# Nanobody replacements against a bacterial methionine aminopeptidase

The target, a bacterial methionine aminopeptidase: MVEIKTAAELALMRRASGIVAEVLALLKMEVRPGISTAELNSLAERGIRAREALPAFLGYRGYPAALCVSINEEVVHGIPDAKRIVRDGDLVSLDLGAVYRGFYGDAAITVAVGTVGPERSRLMEVTEASLSAALSEVRSGARLGDVCHAVEKLVTKNGMSVVREFTGHGIGRHLHEEPSIPNYGKPGTGVTLRPGMTLAIEPMVCLGNPGVVVKSDGWTAVSADGSCTAHFEHTVAVTEAGCEILSVISHG

The starting nanobody, numbered sequentially along its chain: EVQLVESGGGLVQAGDSLRLSCTASGRTLSGITVAWFRQAPGKEREFVSVIDRYDGRIDYADSVRGRFSISADSAKNTVYLQMNSLKPEDTAVYYCAVLNVLSRAVTPPPNLYAHWGQGTQVTVSS

Backbone model:
């Protein structure tokens, strides 16, 4: 059963997701050659707590940090570490969640560090565009398979691969709620979307072949062929005619 | 590091029960997804059952649903697989594995599991 949020619940989710967006924007300004992933994590945790929220990932299923920092071939769940230093040419994916008054927000961005090559630049553009394509399919009455297929279609058209092992998810009072939202789908299938549903949609794309493996640290997922990857995510609410992106800075 | 040791396997007759144990060291299983897989000779490793120690979610492969049950004992840092009404087709090496992921996986395939036990043999004779 996919939960429908009330107006009051959506207001809390806007704040939770907005906090994530604000902190990710600050982190984006701080990503540079020479910064450690541990420093980025410290900034993220401080940023969340300063906004009267709690880091959603810290302690969740034993995860040891507030921020996932995934570099190049690392798809998701990269563990911040003082010895992991960002370098010129890197793609750095930052994934962050916050809990505000019992409600969750979740978002991710990928940042190009210094000068990246044309392949990595295109990977970022395609991944971000695939999120936009998915969001364009979100509206009352749409089928979840249409949303998920939009990611797969755009990524495959551009000669890249979707990560199939991890999915987006419903989100609300729990970080992960129904439904699961794969990066692929069959049009006309799946859950029918209704206003007030809240979804974390998060394309994960490999420049090369599909397939991931988990590193010996037990957390970090990497592309099996070692190719570069990118990850973008928004938390959104389904509306009558479209969706509201909740993981935005709400000041205008 | 998580180290996993399975035990409780053996030779039994069809219709019998066995209880497998998966004991972890180096880390608590609380908050971690733990699964059982099995592999018969010449076949690929297949999913049997999973328990999510964070939210308590439990699932089973269709071939074992209603016959097998998964449970945990936090004090012993152990996950159990109770196997009832065993059939010859249940003959396999049984492995436990742990999954550390933030994202929800629709079907947690073997390649997402970072740590595996060495396995325990279950043989069910007619």
């Amino acid at each position: 059963m996919v939960e429908i949020k009330t107006a009051a619940e959506l207001a809390l989710m806007r704040r939770a997701s907005g906090i994530v967006a604000e902190v990710l924007a600050l982190l984006k300004m701080e990503v540079r050659p020479g910064i450690s992933t541990a420093e980025l994590n410290s900034l993220a945790e401080r940023g969340i707590r300063a906004r009267e929220a709690l880091p959603a990932f810290l302690g969740y299923r034993g995860y040891p940090a507030a921020l996932c920092v995934s570099i190049n071939e690392e798809v998701v769940h990269g563990i911040p570490d003082a010895k992991r230093i960002v370098r010129d040419g890197d793609l750095v994916s930052l994934d962050l969640g916050a809990v505000y008054r019992g409600f969750y927000g979740d978002a991710a961005i990928t940042v190009a560090v210094g000068t990246v090559g044309p392949e990595r630049s295109r990977l970022m553009e395609v991944t971000e565009a695939s999120l936009s394509a998915a969001l364009s399919e979100v509206r009352s009455g749409a089928r979840l398979g249409d949303v998920c297929h939009a990611v797969e279609k755009l990524v495959t058209k551009n000669g890249m691969s979707v990560v199939r092992e991890f999915t987006g998810h419903g989100i609300g009072r729990h970080l992960h709620e129904e439904p699961s939202i794969p990066n692929y789908g069959k049009p006309g299938t799946g859950v029918t979307l209704r206003p007030g549903m809240t979804l974390a949609i998060e394309p994960m794309v490999c420049l090369g072949n599909p397939g991931v493996v988990v590193k010996s640290d037990g957390w970090t997922a990497v592309s099996a062929d070692g190719s570069c990857t990118a990850h973008f995510e928004h938390t959104v609410a389904v509306t009558e005619a479209g969706c509201e992106i909740l993981s935005v800075i709400s000041h205008g | 590091e998580v180290q996993l040791v399975e035990s409780g396997g053996g030779l039994v007759q069809a219709g019998d029960s066995l209880r497998l144990s998966c004991t972890a060291s180096g880390r608590t299983l609380s908050g971690i997804t733990v699964a059982w897989f099995r592999q018969a000779p010449g076949k690929e490793r297949e999913f049997v059952s999973v328990i999510d120690r964070y939210d308590g979610r439990i699932d089973y492969a269709d071939s074992v649903r209603g016959r097998f049950s998964i449970s945990a004992d936090s004090a012993k840092n152990t996950v159990y697989l109770q196997m009832n009404s065993l059939k010859p087709e249940d003959t396999a090496v049984y492995y436990c594995a742990v999954l550390n992921v933030l994202s929800r996986a629709v079907t947690p395939p073997p390649n997402l599991y970072a740590h595996w036990g060495q396995g325990t043999q279950v043989t069910v004779s007619s």

All structures and binding outcomes here are computed predictions, not measurements.

Step 1. The binder takes arginine in place of Asn100, glycine in place of Ser103 and alanine in place of Pro109. Asn100 touches the target's Gly218 and Trp219, Ser103 meets Phe166, and Pro109 grazes Glu165. Here the replacements raise predicted binding, and the variant becomes the template, the best design so far. Arg100 keeps Trp219 and hydrogen-bonds to the target's Arg61 backbone, while the Gly103 backbone bonds to His77. Either new bond could help.

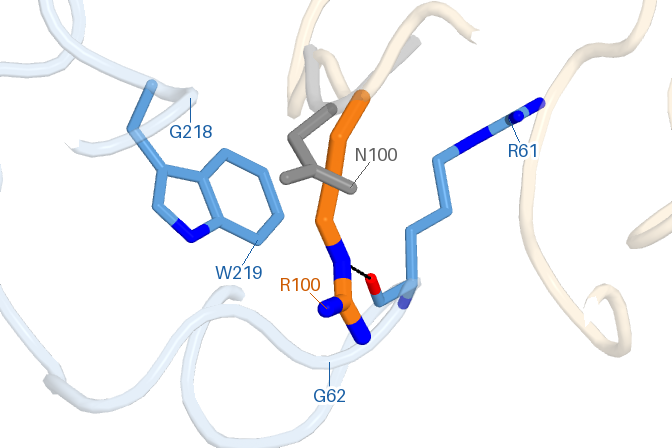
Arginine (orange) in place of Asn100 (gray), with the target's Arg61, Gly218 and Trp219 in blue. These views use one predicted model apiece and draw its polar contacts as dashes; the description keeps to bonds found in a majority of the models.

Step 2. Arginine goes in place of Asp55, tyrosine in place of Arg104 and threonine in place of Leu112. Asp55 and Arg104 form salt bridges with the target's Arg61 and Glu178, respectively, and Leu112 rests against Glu165, Phe166 and Val214. If you make these replacements, predicted binding goes down sharply, and the template stays. No reliable binding mode emerges. Removing both charge pairs and putting a positive charge near Arg61 are plausible causes.

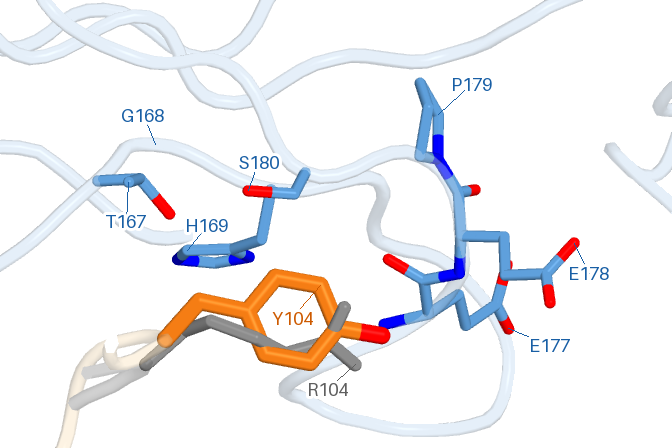
Tyrosine in place of Arg104, with the target's Thr167, His169, Glu178 and Ser180.

Step 3. Isoleucine goes in place of Leu102, which sits among the target's Phe57, Tyr60, Tyr63 and His77, and aspartate in place of Asn111, which hydrogen-bonds to Glu165 and the Val212 backbone. The pair makes predicted binding much weaker and is dropped. The binder cannot be placed with confidence. Isoleucine's earlier branch may fit the aromatic pocket poorly, or aspartate may repel Glu165.

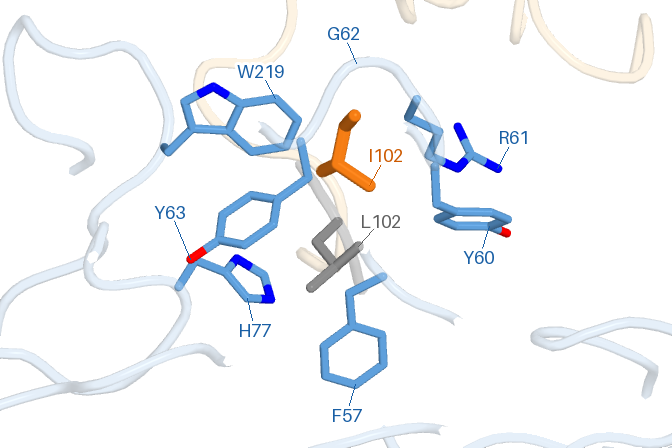
Isoleucine in place of Leu102, overlaid on the earlier design's pose, with the target's Phe57, Tyr60, Tyr63 and His77.

Step 4. Glycine goes in place of Arg100, which touches the target's Arg61 and Trp219, and lysine in place of Asn111, the partner of Glu165 and Val212. Here the replacements lower predicted binding, so the template stands. Gly100 and Lys111 find backbone bonds to the target's Gly218 and Val214, but the binder's Gly103 and Arg104 lose hydrogen bonds. This suggests that their loop, CDR3, sits less well.

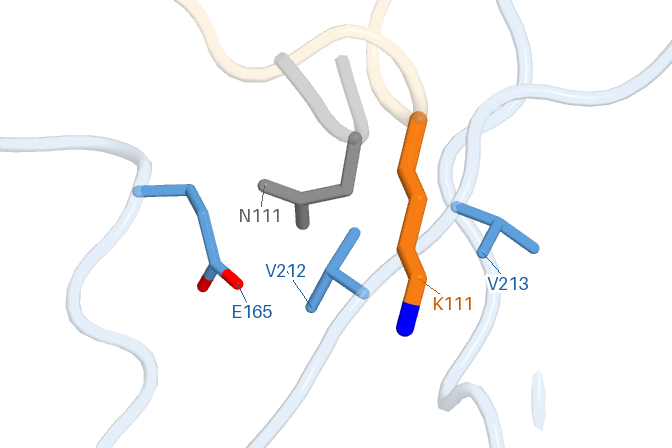
Lysine in place of Asn111, with the target's Glu165, Val212 and Val213.

Step 5. Glutamate goes in place of Asp55, the CDR2 residue paired with the target's Arg61, and leucine in place of Ala114, which only brushes Lys215. If you make both, predicted binding goes up, giving a new template. Glu55 keeps the salt bridge and adds hydrogen bonds to the target's Tyr60 and His176, while Leu114 lies against Val214 and Gly218. Longer reach probably helps, though neither replacement is tested alone.

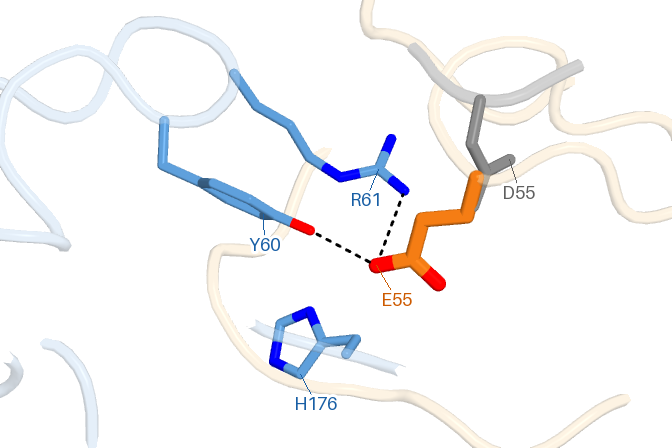
Glutamate in place of Asp55, with the target's Tyr60, Arg61 and His176.

Step 6. Threonine goes in place of Val101, which leans on the target's Phe166. This replacement makes predicted binding stronger and joins the template. Thr101 keeps that contact, and its backbone now bonds to the target's Arg61. Threonine has valine's branched shape plus a hydroxyl, which may suit a site that is partly aromatic and partly polar.

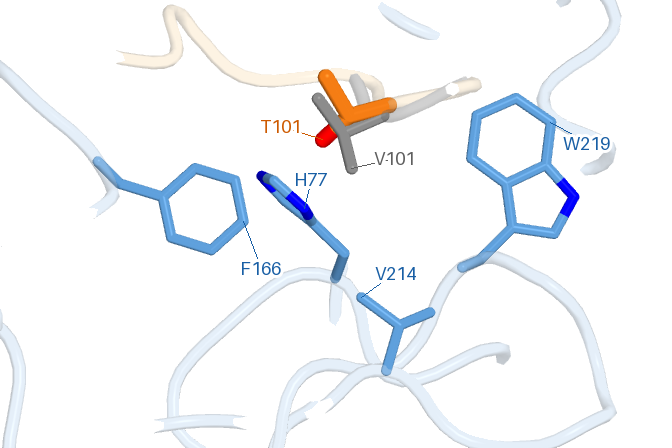
Threonine in place of Val101, with the target's His77, Phe166 and Trp219.

Step 7. Phenylalanine goes in place of Gly103, whose backbone bonds to the target's His77. Here the replacement lowers predicted binding greatly and is discarded. The ring lies against His77, but the backbone bond disappears, as do bonds from the binder's Gly31 and Tyr54 to Arg61 and from Glu55 to His176. Bulk here probably shifts the binder enough to disturb its other loops.

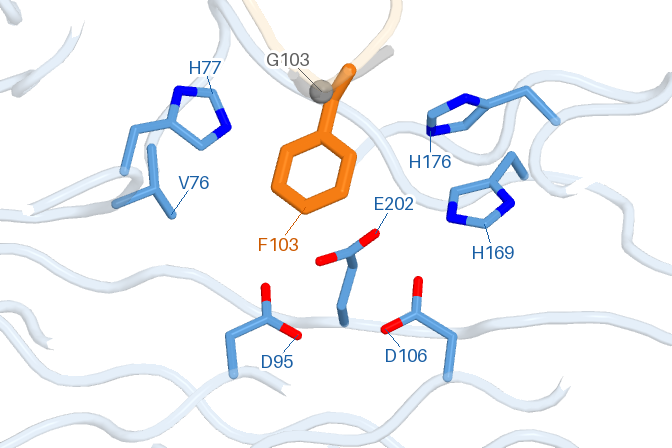
Phenylalanine in place of Gly103, with the target's His77, Asp95, His176 and Glu202.

Step 8. Asparagine returns in place of Arg100, beside the target's Arg61 and Trp219, and histidine goes in place of Arg104, which engages Thr167, His169, His176, Glu178 and Ser180. If you make these replacements, predicted binding goes down, and the template is unchanged. Asn100 still touches both neighbors, and His104 keeps most of arginine's contacts. The Glu178 salt bridge is gone, however, and the binder's Val106 leaves Glu165. Being shorter and mostly uncharged, histidine is a likely contributor.

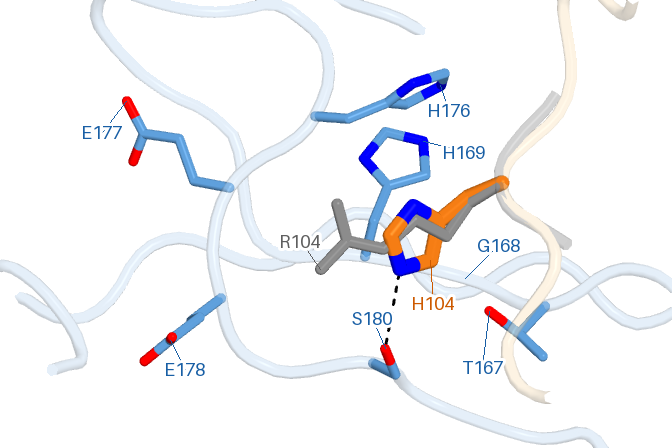
Histidine in place of Arg104, with the target's Thr167, His176, Glu178 and Ser180.

Step 9. Valine goes in place of Glu55, which links the target's Tyr60, Arg61 and His176, and asparagine in place of Leu102, the occupant of the aromatic pocket. The pair makes predicted binding far weaker and is set aside. No dependable pose is found. Both look like mismatches, since valine cannot form a salt bridge and asparagine puts a polar amide among aromatic rings.

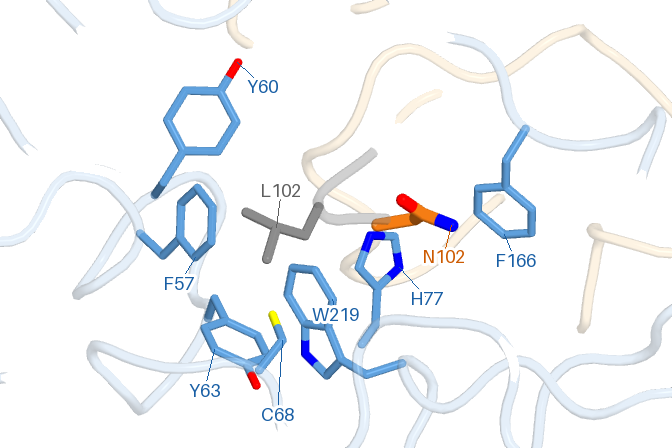
Asparagine in place of Leu102, with the target's Phe57, Tyr60, Tyr63 and Trp219.

Step 10. Serine goes in place of Gly103, proline in place of Ala105 and glycine in place of Leu112. Gly103 bonds to the target's His77, Ala105 skims Glu165, and Leu112 covers Glu165 and Phe166. Here the replacements lower predicted binding steeply, and none is kept. The binder's position becomes uncertain. The starting design docks with Ser103, so suspicion falls more on proline constraining the loop or on the loss of leucine's side chain.

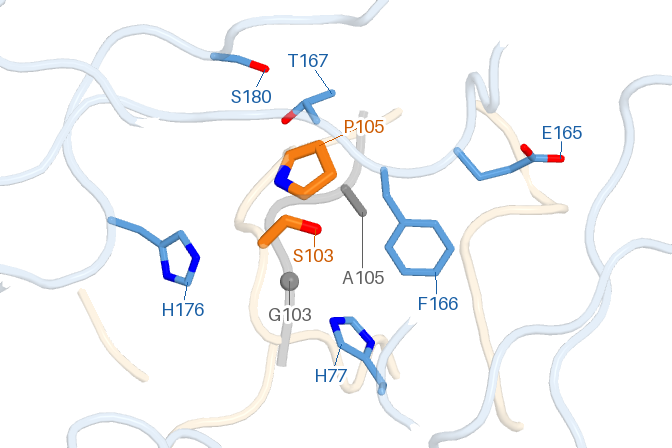
Serine in place of Gly103 and proline in place of Ala105, with the target's His77, Glu165 and Phe166.

Step 11. Leucine goes in place of Asp52, lysine in place of Gly103 and valine in place of Leu112. Asp52 forms a salt bridge with the target's Arg61, Gly103 bonds to His77, and Leu112 meets Glu165 and Phe166. If you make all three, predicted binding goes down markedly, and the template holds. Val112 keeps its neighbors, and Lys103 forms salt bridges with the target's Asp95, Glu202 and Glu233. But Leu52 makes no lasting contact, and the binder's Gly31 and Tyr54 lose their bonds to Arg61. The new charge pairs apparently cannot offset those losses.

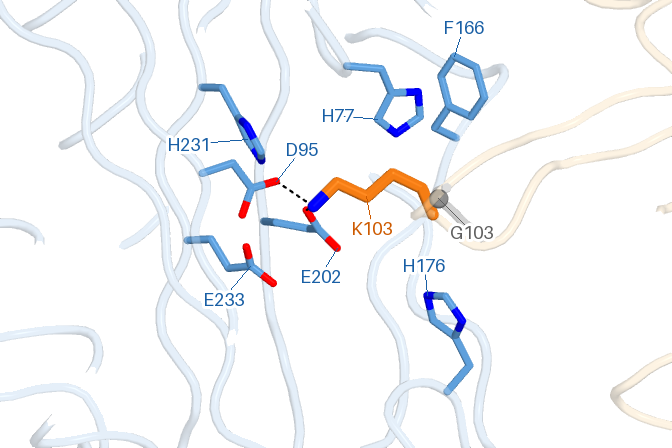
Lysine in place of Gly103, with the target's His77, Asp95, Glu202 and Glu233.

Step 12. Glutamate goes in place of Thr33, leucine in place of Arg100 and arginine in place of Gly103. Thr33 grazes the target's Arg61, Arg100 touches Arg61 and Trp219, and Gly103 bonds to His77. The combination makes predicted binding much weaker and is dropped. Glu33 gains no salt bridge, Leu100 keeps only Trp219, and Arg103 reaches the target's Asp95 and Glu202. The binder's Gly31 and Tyr54 again lose their Arg61 bonds, as with phenylalanine and lysine at 103, pointing to bulk as a shared problem.

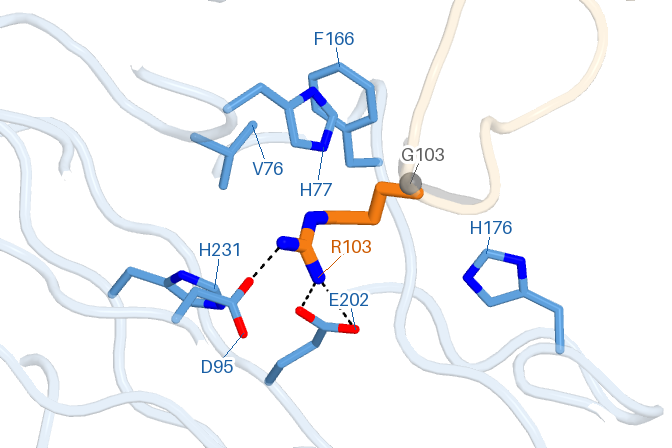
Arginine in place of Gly103, with the target's His77, Asp95, Phe166 and Glu202.

Step 13. Serine goes in place of Thr101, which touches the target's Arg61 and Phe166, and histidine in place of Arg104, the partner of Glu178. Here the pair lowers predicted binding greatly, leaving the template as it is. Ser101 only skims its surroundings, His104 lacks the Glu178 salt bridge, and the binder's Glu55 loses its own with Arg61. The drop exceeds that in step 8, which also has His104, suggesting that threonine's methyl group matters.

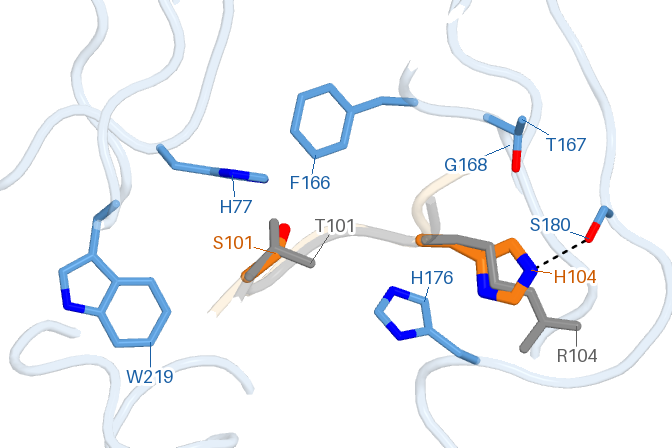
Serine in place of Thr101 and histidine in place of Arg104, with the target's His77, Phe166, Thr167 and Ser180.

Step 14. Proline goes in place of Leu29 in CDR1, and tyrosine in place of Thr107 in CDR3. Neither old residue has a lasting contact with the target. If you make these replacements, predicted binding goes up, and the variant becomes the template. The new residues make no lasting contact either, though the binder's Thr33 gains a hydrogen bond to the target's Arg61. Direct contacts do not explain the gain, which may come from loop shape.

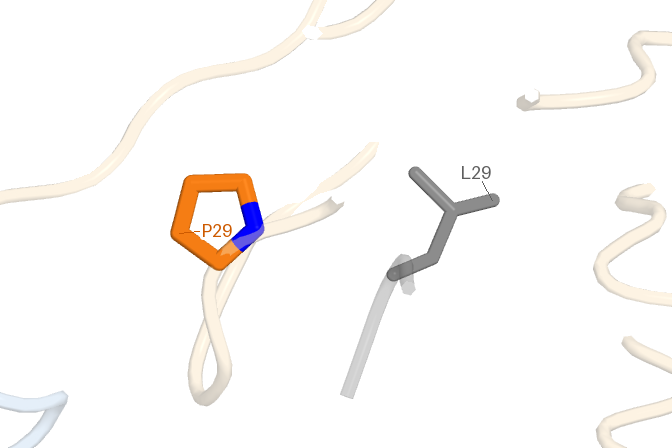
Proline in place of Leu29, with the old binder overlaid on the new pose and no target residue near enough to draw.

Step 15. Glycine goes in place of Ser30, leucine in place of Val106 and arginine in place of Leu112. Ser30 brushes the target's Arg61, Val106 lies against Glu165 and bonds to its backbone, and Leu112 covers Glu165 and Phe166. The set makes predicted binding far weaker and is not kept. Gly30 loses touch, Leu106 keeps the backbone bond but leans on Thr167, and Arg112 gains no salt bridge. The binder's Ala109 and Asn111 lose contacts with Glu165, and Thr101 leaves Phe166, so the larger side chains may unseat CDR3.

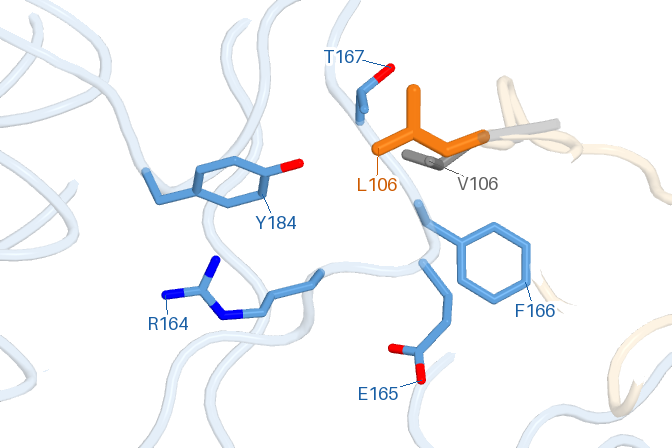
Leucine in place of Val106, with the target's Glu165, Phe166 and Thr167.

The best design overall comes from step 14 and carries the replacements of steps 1, 5, 6 and 14. Its interface is confidently modelled, and it is predicted to bind far better than the starting nanobody.

Its sequence: EVQLVESGGGLVQAGDSLRLSCTASGRTPSGITVAWFRQAPGKEREFVSVIDRYEGRIDYADSVRGRFSISADSAKNTVYLQMNSLKPEDTAVYYCAVLRTLGRAVYPAPNLYLHWGQGTQVTVSS

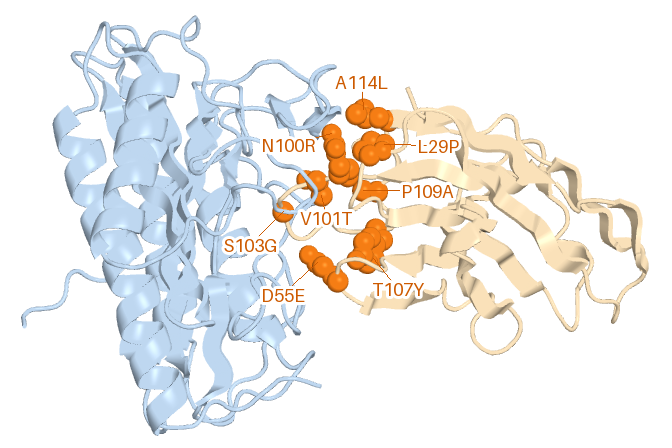
The final complex, with the target pale blue, the binder pale orange and side chains that differ from the start as orange spheres.

Against this target, the predictions favor an interface led by CDR3. The binder's Leu102 fills the pocket formed by the target's Phe57, Tyr60, Tyr63, His77 and Trp219. Beside it, they favor branched threonine at 101 against Phe166, glycine at 103 bonding to His77, and arginine at 104 reaching Glu178. Around the target's Arg61, they favor the acidic Asp52 and Glu55, supported by Gly31, Thr33, Tyr54 and Arg100. The binder's Val106, Asn111 and Leu112 hold the target's Glu165 and Phe166, and hydrophobic Leu114 covers Val214.

The clearest thing to avoid is bulk at 103, even when it brings new salt bridges. The predictions also disfavor removing the charges at 52, 55 and 104, shrinking 101, or replacing Leu102, Asn111 or Leu112, although each of those is tested only alongside other replacements.